The target was the protein translation factor SUI1 homolog from the archaeon Aeropyrum pernix. The binder, an antibody Fv, was modelled against a site formed by helices and their adjoining loops, where hydrophobic side chains lay among charged ones.

Target sequence: MMDESLCGGLPPEICEQLSVEEQIIKIRLEKRRFGREVTIIEGINEKEFNLKKLASTLKSRLATGGTAKNGRIELQGDHRHRVKKILVELGFPEENITIID

Starting design: VH: QVQLVESGGGVVRPGRSLRLSCAASGFTFSDYAMNWVRQAPGKGLEWVAYIGIGGFIIYYRDSVKGRFTISRDDSKNTLYLQMNSLRTEDTAVYYCARYYERVDDGDIIITYMDVWGLGTTVTVSS VL: DIVMTQSPLSLSVTPGEPASISCRSSQSLVRSDGSSALDWYLQKPGHSPQLLIYLASSRYSGVPDRFSGSGSGTEYTLKISRVEAEDVGVYYCMQDVQHPFTFGQGTKLEIK

This is the structural model for those sequences.
Amino acid sequence: MMDESLCGGLPPEICEQLSVEEQIIKIRLEKRRFGREVTIIEGINEKEFNLKKLASTLKSRLATGGTAKNGRIELQGDHRHRVKKILVELGFPEENITIID
Amino acid sequence: QVQLVESGGGVVRPGRSLRLSCAASGFTFSDYAMNWVRQAPGKGLEWVAYIGIGGFIIYYRDSVKGRFTISRDDSKNTLYLQMNSLRTEDTAVYYCARYYERVDDGDIIITYMDVWGLGTTVTVSS
Amino acid sequence: DIVMTQSPLSLSVTPGEPASISCRSSQSLVRSDGSSALDWYLQKPGHSPQLLIYLASSRYSGVPDRFSGSGSGTEYTLKISRVEAEDVGVYYCMQDVQHPFTFGQGTKLEIK
């Protein structure tokens, strides 16, 4: 019998989420109107990683604007390679992070 | 002077709780990941838990998962280990260790634990 | 979990003579960039561990050059070219290629 408190300290419904090692993080570029570029980060488990805190950290380190919504982080400009570096520095497994050109 | 100092160890009965603290000084604590490593009396080193920069990524050894919680307060330069439901096999000296990580082009190229505290002793005995 | 096996577990060495400690892993410790995620630590009696070697063969700052590491894949070796009294303690290999991080059992080095 599994003790709910031993499920990583998480509620039972969250225990069914993928482990960190199974999450695939994709970093892609999206072109918007008037030639604007936006870096999109997706695949991060929103409830487990506090997506808003992560977006704030990325915005600060990149000195750029952006938002966290709908399971995604959006950052103004093309920061794909710097984002991967920062995520790996924060401890995200590098093998689970893919930059899409 | 780069330094880590653990505190909060003690003698407790099985099932009780303890909270360990690790005070960092002499370096920018928020720039480093941290580990807890323990050593049972007369035994080898055993990794316990990892917390990444910013606290976004956390790992535990299986035997403590669900009972121990690693955390960090970067404003206080302090690492914590909350140990609940303690068992006799948790008896050990607990070290905190600074984890260096160098990333180049999104690849990890260098890692090691270069700064260790002096350790704090936890004894779980009936 | 990656099992780290050290040999020998105990070593008694005459001062000035060489010493060699092997470490075998149950899986490759080689990262995608080709580097080996293998460290060596020394724990002197009554002290906390100290880093000696990282990336299998790189000496940490301040470590004497009589310490050297080698190896790749699943087999690694720490060598001390001329053992000194201050080298007494327990030596551990450790992998951090994947979680959980794991140590070898330790090799106790003593002076004859």
């Amino acid at each position: 019998m599994m003790d709910e408190s031993l499920c990583g300290g998480l509620p039972p419904e969250i225990c069914e989420q993928l482990s960190v090692e199974e999450q695939i993080i994709k970093i892609r570029l999206e072109k918007r109107r008037f030639g604007r570029e936006v870096t999109i980060i997706e695949g991060i488990n929103e409830k487990e990683f506090n997506l808003k805190k992560l977006a704030s950290t990325l915005k600060s380190r990149l000195a750029t604007g952006g938002t966290a919504k709908n399971g995604r982080i959006e950052l103004q400009g093309d920061h794909r390679h710097r984002v991967k570096k920062i995520l790996v520095e924060l401890g995200f497994p590098e093998e689970n992070i893919t930059i899409i050109d | 002077q780069v330094q880590l100092v653990e505190s909060g160890g003690g003698v407790v009965r099985p099932g009780r709780s303890l909270r360990l603290s690790c005070a960092a000084s002499g370096f920018t604590f928020s720039d480093y990941a941290m580990n807890w490593v323990r050593q049972a009396p007369g035994k080898g080193l055993e990794w316990v838990a990892y917390i990444g920069i910013g606290g976004f990524i956390i790992y535990y050894r299986d035997s403590v998962k669900g009972r121990f919680t690693i955390s960090r307060d970067d404003s206080k330069n302090t690492l914590y280990l909350q140990m609940n439901s303690l068992r006799t096999e948790d008896t050990a000296v607990y070290y905190c260790a600074r984890y260096y990580e160098r990333v180049d082009d999104g690849d990890i190229i260098i890692t090691y634990m270069d700064v260790w505290g002096l350790g704090t002793t936890v004894t779980v005995s009936s | 979990d990656i099992v780290m096996t050290q040999s020998p577990l105990s070593l008694s060495v005459t001062p000035g003579e060489p010493a060699s400690i092997s470490c075998r892993s149950s899986q490759s410790l080689v990262r995608s960039d080709g580097s080996s995620a293998l460290d060596w630590y020394l724990q002197k009696p009554g002290h906390s561990p100290q880093l000696l070697i990282y990336l299998a063969s790189s000496r940490y700052s301040g470590v004497p050059d009589r310490f050297s590491g080698s190896g790749s894949g699943t087999e690694y070796t720490l060598k001390i070219s001329r053992v000194e009294a201050e080298d007494v303690g327990v030596y551990y290999c450790m992998q951090d290629v994947q979680h959980p991080f794991t140590f070898g059992q330790g090799t106790k080095l003593e002076i004859k």

None of these antibodies was made or assayed, so every structure and every effect on binding is a prediction. Antibody residues are marked VH or VL, and unmarked residues belong to the target. Numbering runs sequentially along each chain and follows no antibody scheme.

At the start, CDR-H2 placed VH I53, VH F56 and VH I57 against a largely hydrophobic surface that included L54, L90 and F92. In CDR-H3, VH V103 lay against V88 and E89, VH I108 touched V88, and VH D107 sat near the similarly charged E94. Each mutant was built on and compared with the reference, meaning the best design up to that point.

## VH I58K

This mutation put lysine in place of a CDR-H2 isoleucine that had no steady contact with the target. Predicted affinity hardly changed, and the starting design remained the reference. The lysine only grazed E16 and Q17, and new contacts from VH Y59 to Q17 and VH K65 to I14 brought no evident benefit.

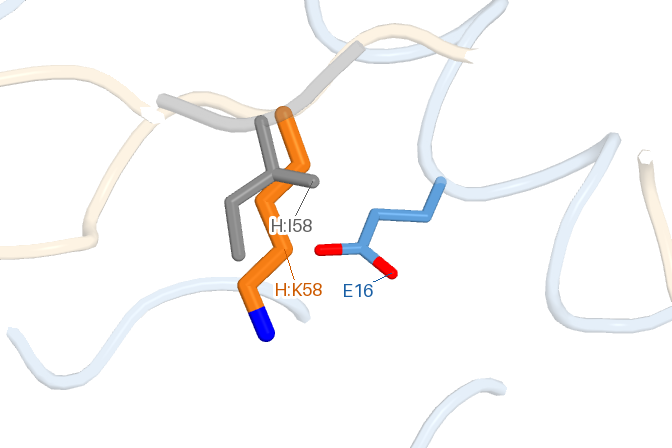
VH I58K is shown near E16, with the old side chain in gray, the new one in orange and target residues in blue. Here and below, any dashes link polar atoms that lie close in one sampled model; a bond that most other predictions lack is treated as absent in the text.

## VL H99R

In CDR-L3, a histidine that brushed E21 became arginine. The mutation left predicted affinity about level and was not kept. The pose shifted, with the arginine just reaching G91. VH F56 and VH I57 gained backbone hydrogen bonds to L18, while VH G54 lost its bond to K53 and VH F56 left F92, so gains and losses may have cancelled.

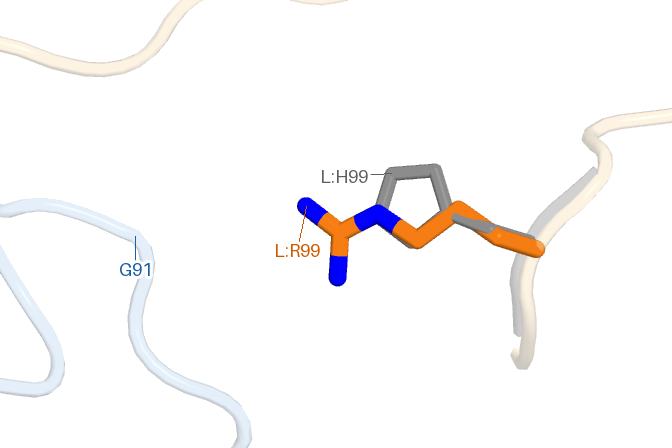
VL H99R is shown near G91, with the old binder laid onto the new pose.

## VH I57F

VH I57 in CDR-H2, which rested on V20, G91 and F92, was changed to phenylalanine. Predicted affinity increased slightly, making this mutant the reference. In a shifted pose, the ring lay against F49, L90, G91 and F92, and its broad face probably covered this hydrophobic patch better. Changes in CDR-H3 may also have helped: VH V103 and VH D104 gained backbone hydrogen bonds to E89 and K85, respectively, and VH D107 no longer sat near E94.

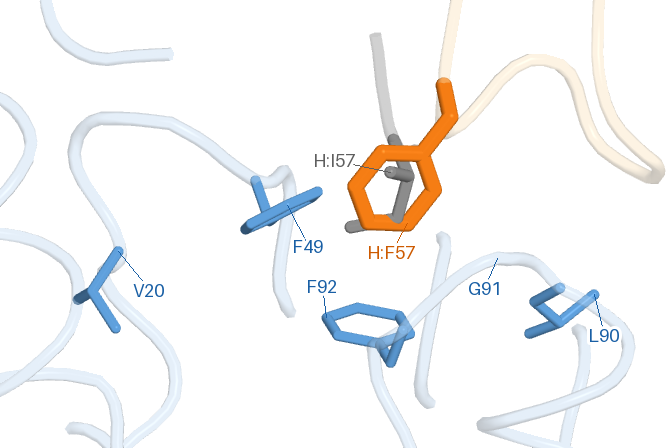
VH I57F is shown with V20, F49, L90, G91 and F92.

## VH E101Q

Glutamine replaced a CDR-H3 glutamate that had only glancing contact with V88 and E89. The result was an increase in predicted affinity, and the mutation was carried forward. The glutamine formed hydrogen bonds to the backbone of both residues. An amide can donate to backbone carbonyls, whereas a carboxylate cannot, which likely explained the gain, along with the removal of a negative charge near E89.

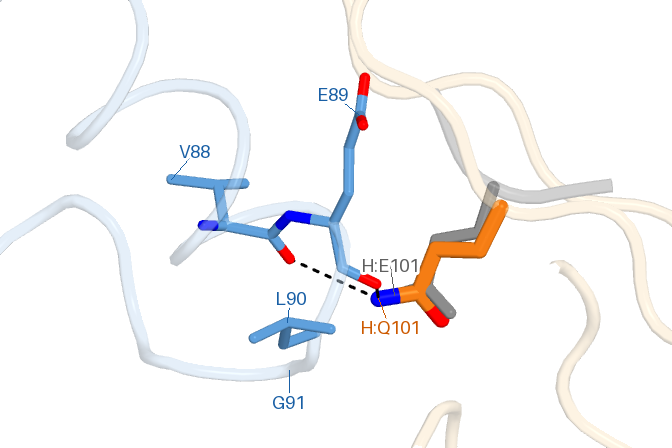
VH E101Q is shown beside V88, E89, L90 and G91.

## VH I58K with VH G106S

This mutant paired the CDR-H2 lysine with a serine in CDR-H3, at positions where neither old residue steadily touched the target. With predicted affinity essentially unchanged, the reference stood. The lysine skimmed V20, and the serine found no partner. As the pose moved, VH Y50 met G91, VH F56 met T57 and VH Y59 met E21, perhaps offsetting the lost hydrogen bonds from VH G54 to K53 and VH Q101 to E89.

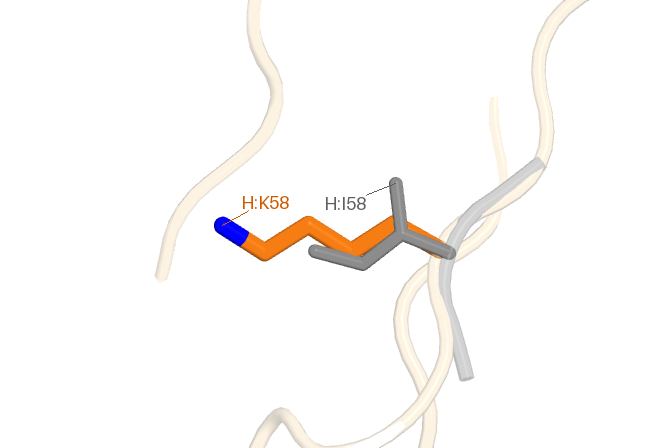
VH I58K is shown with the old binder superimposed on the new pose.

## VH I58K alone, revisited

VH I58, still without a steady contact, was mutated to lysine by itself, now in the reference carrying VH F57 and VH Q101. Predicted affinity decreased sharply, and the mutant was dropped. The lysine made no lasting contact either. VH Y50 and VH Y59 gained contacts around G91, and VH Q101 lost its hydrogen bond to E89. That bond had also vanished in the preceding mutant at no net cost, so the contacts did not explain the decrease.

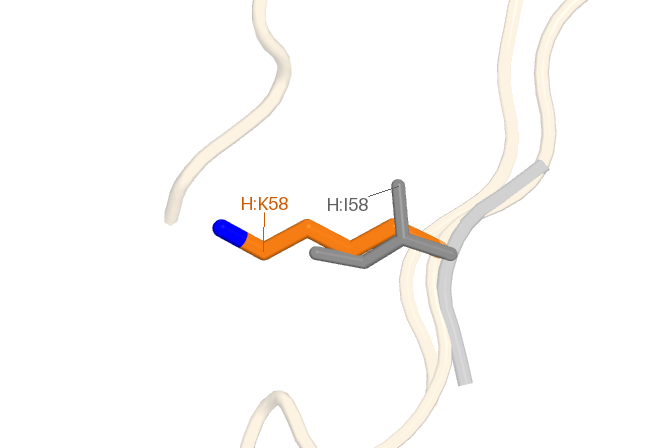
VH I58K is shown in close-up, with the old binder overlaid on the new pose.

## VH Q101R with VH G106S

Two CDR-H3 residues changed together: VH Q101, hydrogen-bonded to the backbone of V88 and E89, and VH G106, which had no steady partner. Predicted affinity increased, and both mutations entered the reference. The arginine kept the bond to V88 and lay against E89, the serine made no steady contact, and VH R102 came near the likewise positive R61. A long, positive hydrogen-bond donor plausibly suited the surroundings of E89, but the arginine was never tried alone, so the gain belonged to the pair.

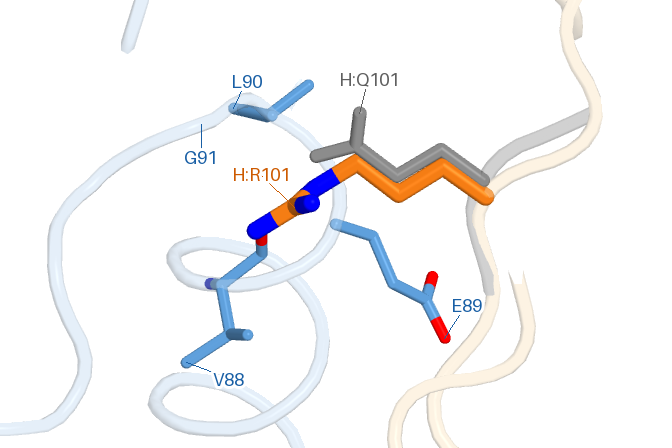
VH Q101R is shown with V88, E89, L90 and G91.

## VL Q98E

A CDR-L3 glutamine with no consistent target contact was exchanged for glutamate. Predicted affinity held steady, and the reference was retained. The glutamate also stayed out of contact, probably why its charge mattered little. Elsewhere, VH V103 gained a backbone hydrogen bond to K85, and one like-charge pairing, VH R102 with R61, gave way to another, VL D33 with E94.

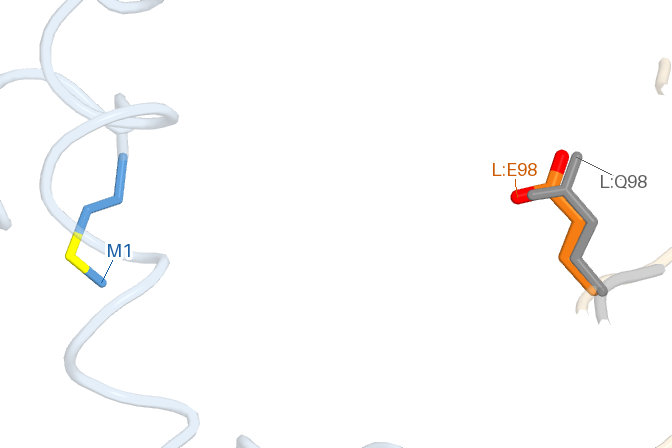
VL Q98E is shown with M1.

## VL H99Y

VL H99, by now without any regular target contact, became tyrosine. No appreciable change in predicted affinity followed, so the histidine stayed. The tyrosine did not engage the target, suggesting a peripheral position. VH D62 and VL D1 picked up contacts with M2, and VH V103 gained a backbone hydrogen bond to K85, to little apparent effect.

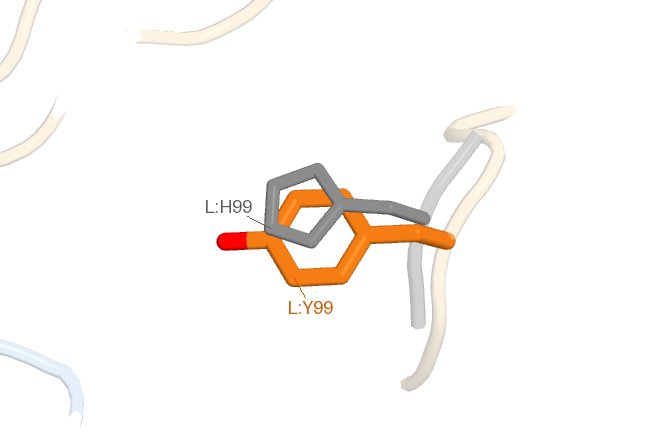
VL H99Y is shown in close-up.

## VH F56V

Valine replaced the CDR-H2 phenylalanine that nestled against F49, K53, L54 and L90. There was a large decrease in predicted affinity, and the mutation was discarded. In the altered pose, valine touched only F49 and F92, and VH G54 lost its hydrogen bond to K53. The short, branched side chain probably could not span the surface that the ring had covered.

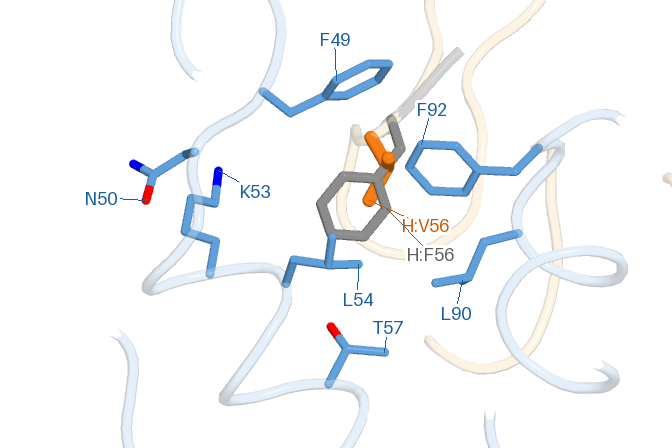
VH F56V is shown among F49, N50, K53, L54, T57, L90 and F92.

## VH G54Q

VH G54 in CDR-H2, whose backbone formed a hydrogen bond to K53, was mutated to glutamine. Predicted affinity stayed about the same, and the glycine remained. The bond survived, as might be expected of one that needed no side chain. VH F56 lost touch with F49, while VH V103 gained a backbone hydrogen bond to K85.

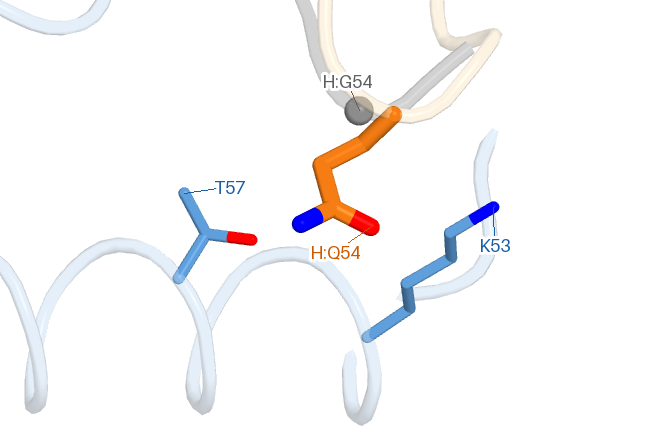
VH G54Q is shown with K53 and T57.

## VH I53K with VH D105N

These mutations replaced a CDR-H2 isoleucine resting on L90 and a CDR-H3 aspartate that formed a salt bridge with K85. Together they decreased predicted affinity, and neither was kept. The lysine still touched L90 but brought positive charge near R61, while the neutral asparagine only brushed K85. Repulsion, the missing salt bridge or both could have been responsible.

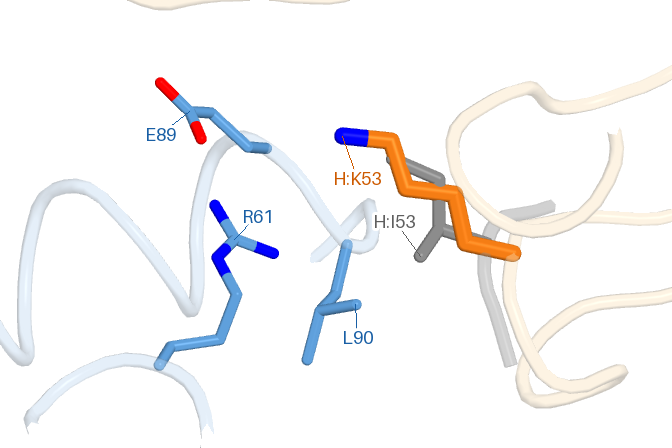
VH I53K is shown with R61, E89 and L90.

## VH F56W with VH V103R

Tryptophan replaced VH F56, which contacted F49, K53, L54 and L90. Arginine replaced VH V103, which lay against K85, V88 and E89 and made a backbone hydrogen bond to E89. Predicted affinity decreased greatly, leaving the reference in place. The complex could not be modelled with confidence, so no new contacts could be assigned. Either larger side chain might have crowded the interface, but their effects could not be separated.

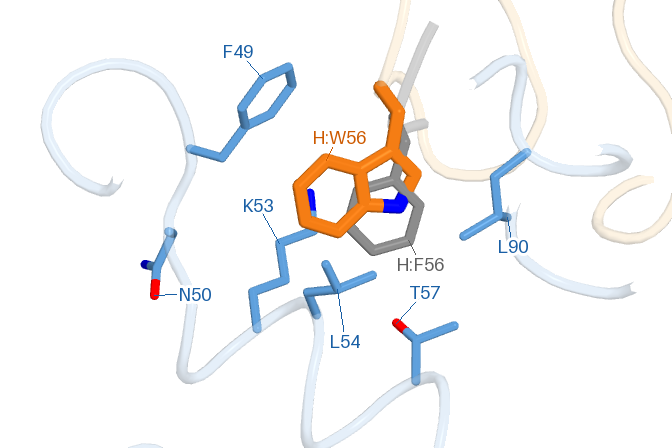
VH F56W is shown with F49, N50, K53, L54, T57 and L90.

## VH F56L

The same phenylalanine, against F49, K53, L54 and L90, was changed to leucine. Predicted affinity decreased, and the phenylalanine was retained. The pose shifted, and leucine held on to L54 and L90 and reached L6, but lost F49 and K53. As with valine, hydrophobicity alone seemed insufficient without the ring's size and flat shape.

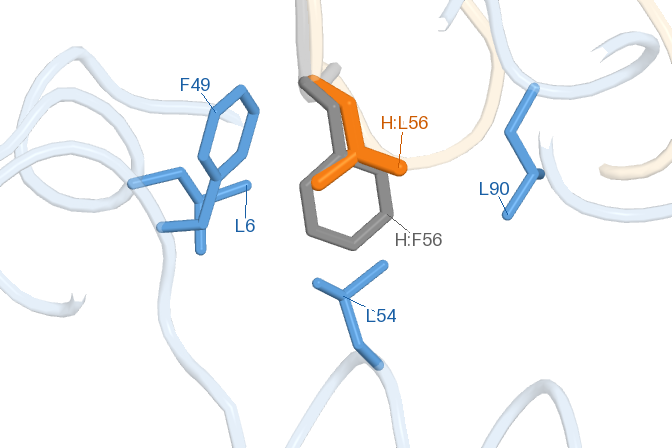
VH F56L is shown with L6, F49, L54 and L90, with the old binder laid onto the new pose.

## The final design and what the target favored

The best design overall carried VH I57F, VH E101R (by way of glutamine) and VH G106S. Its interface was modelled with confidence, and its predicted affinity had increased greatly over the start.

Final design: VH: QVQLVESGGGVVRPGRSLRLSCAASGFTFSDYAMNWVRQAPGKGLEWVAYIGIGGFFIYYRDSVKGRFTISRDDSKNTLYLQMNSLRTEDTAVYYCARYYRRVDDSDIIITYMDVWGLGTTVTVSS VL: DIVMTQSPLSLSVTPGEPASISCRSSQSLVRSDGSSALDWYLQKPGHSPQLLIYLASSRYSGVPDRFSGSGSGTEYTLKISRVEAEDVGVYYCMQDVQHPFTFGQGTKLEIK

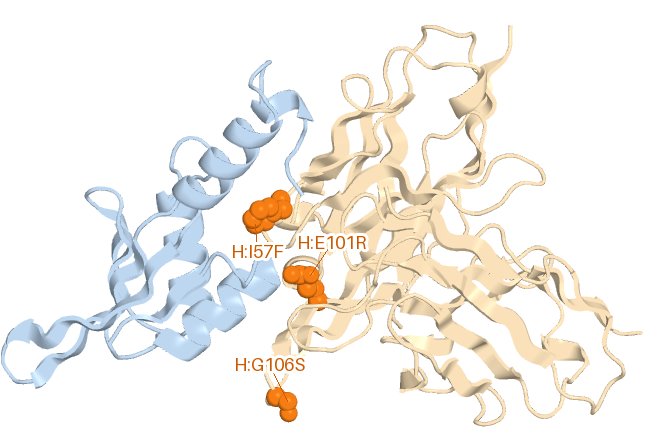
The whole final complex is shown with the target in pale blue, the binder in pale orange and the side chains that differ from the start as orange spheres.

The predictions favored an interface carried by two VH loops. In CDR-H2, phenylalanines at VH 56 and VH 57 covered the patch around F49, L54, L90 and F92, supported by hydrophobic VH I53. In CDR-H3, the preference at VH 101 was for a hydrogen-bond donor to the backbone of V88: glutamine or, better still, arginine accompanied by VH S106. Compact VH V103 lay on the same helix, and acidic VH D105 paired with K85.

The predictions argued against smaller aliphatic residues at VH 56, an acid at VH 101 and lysine at VH 58, which never helped. They also disfavored, as pairs, added bulk at VH 56 and VH 103, and positive charge at VH 53 combined with loss of the K85 salt bridge. The CDR-L3 mutations made little difference, and the favored binder relied on aromatic cover for the hydrophobic patch and complementary polar groups along K85 to E89.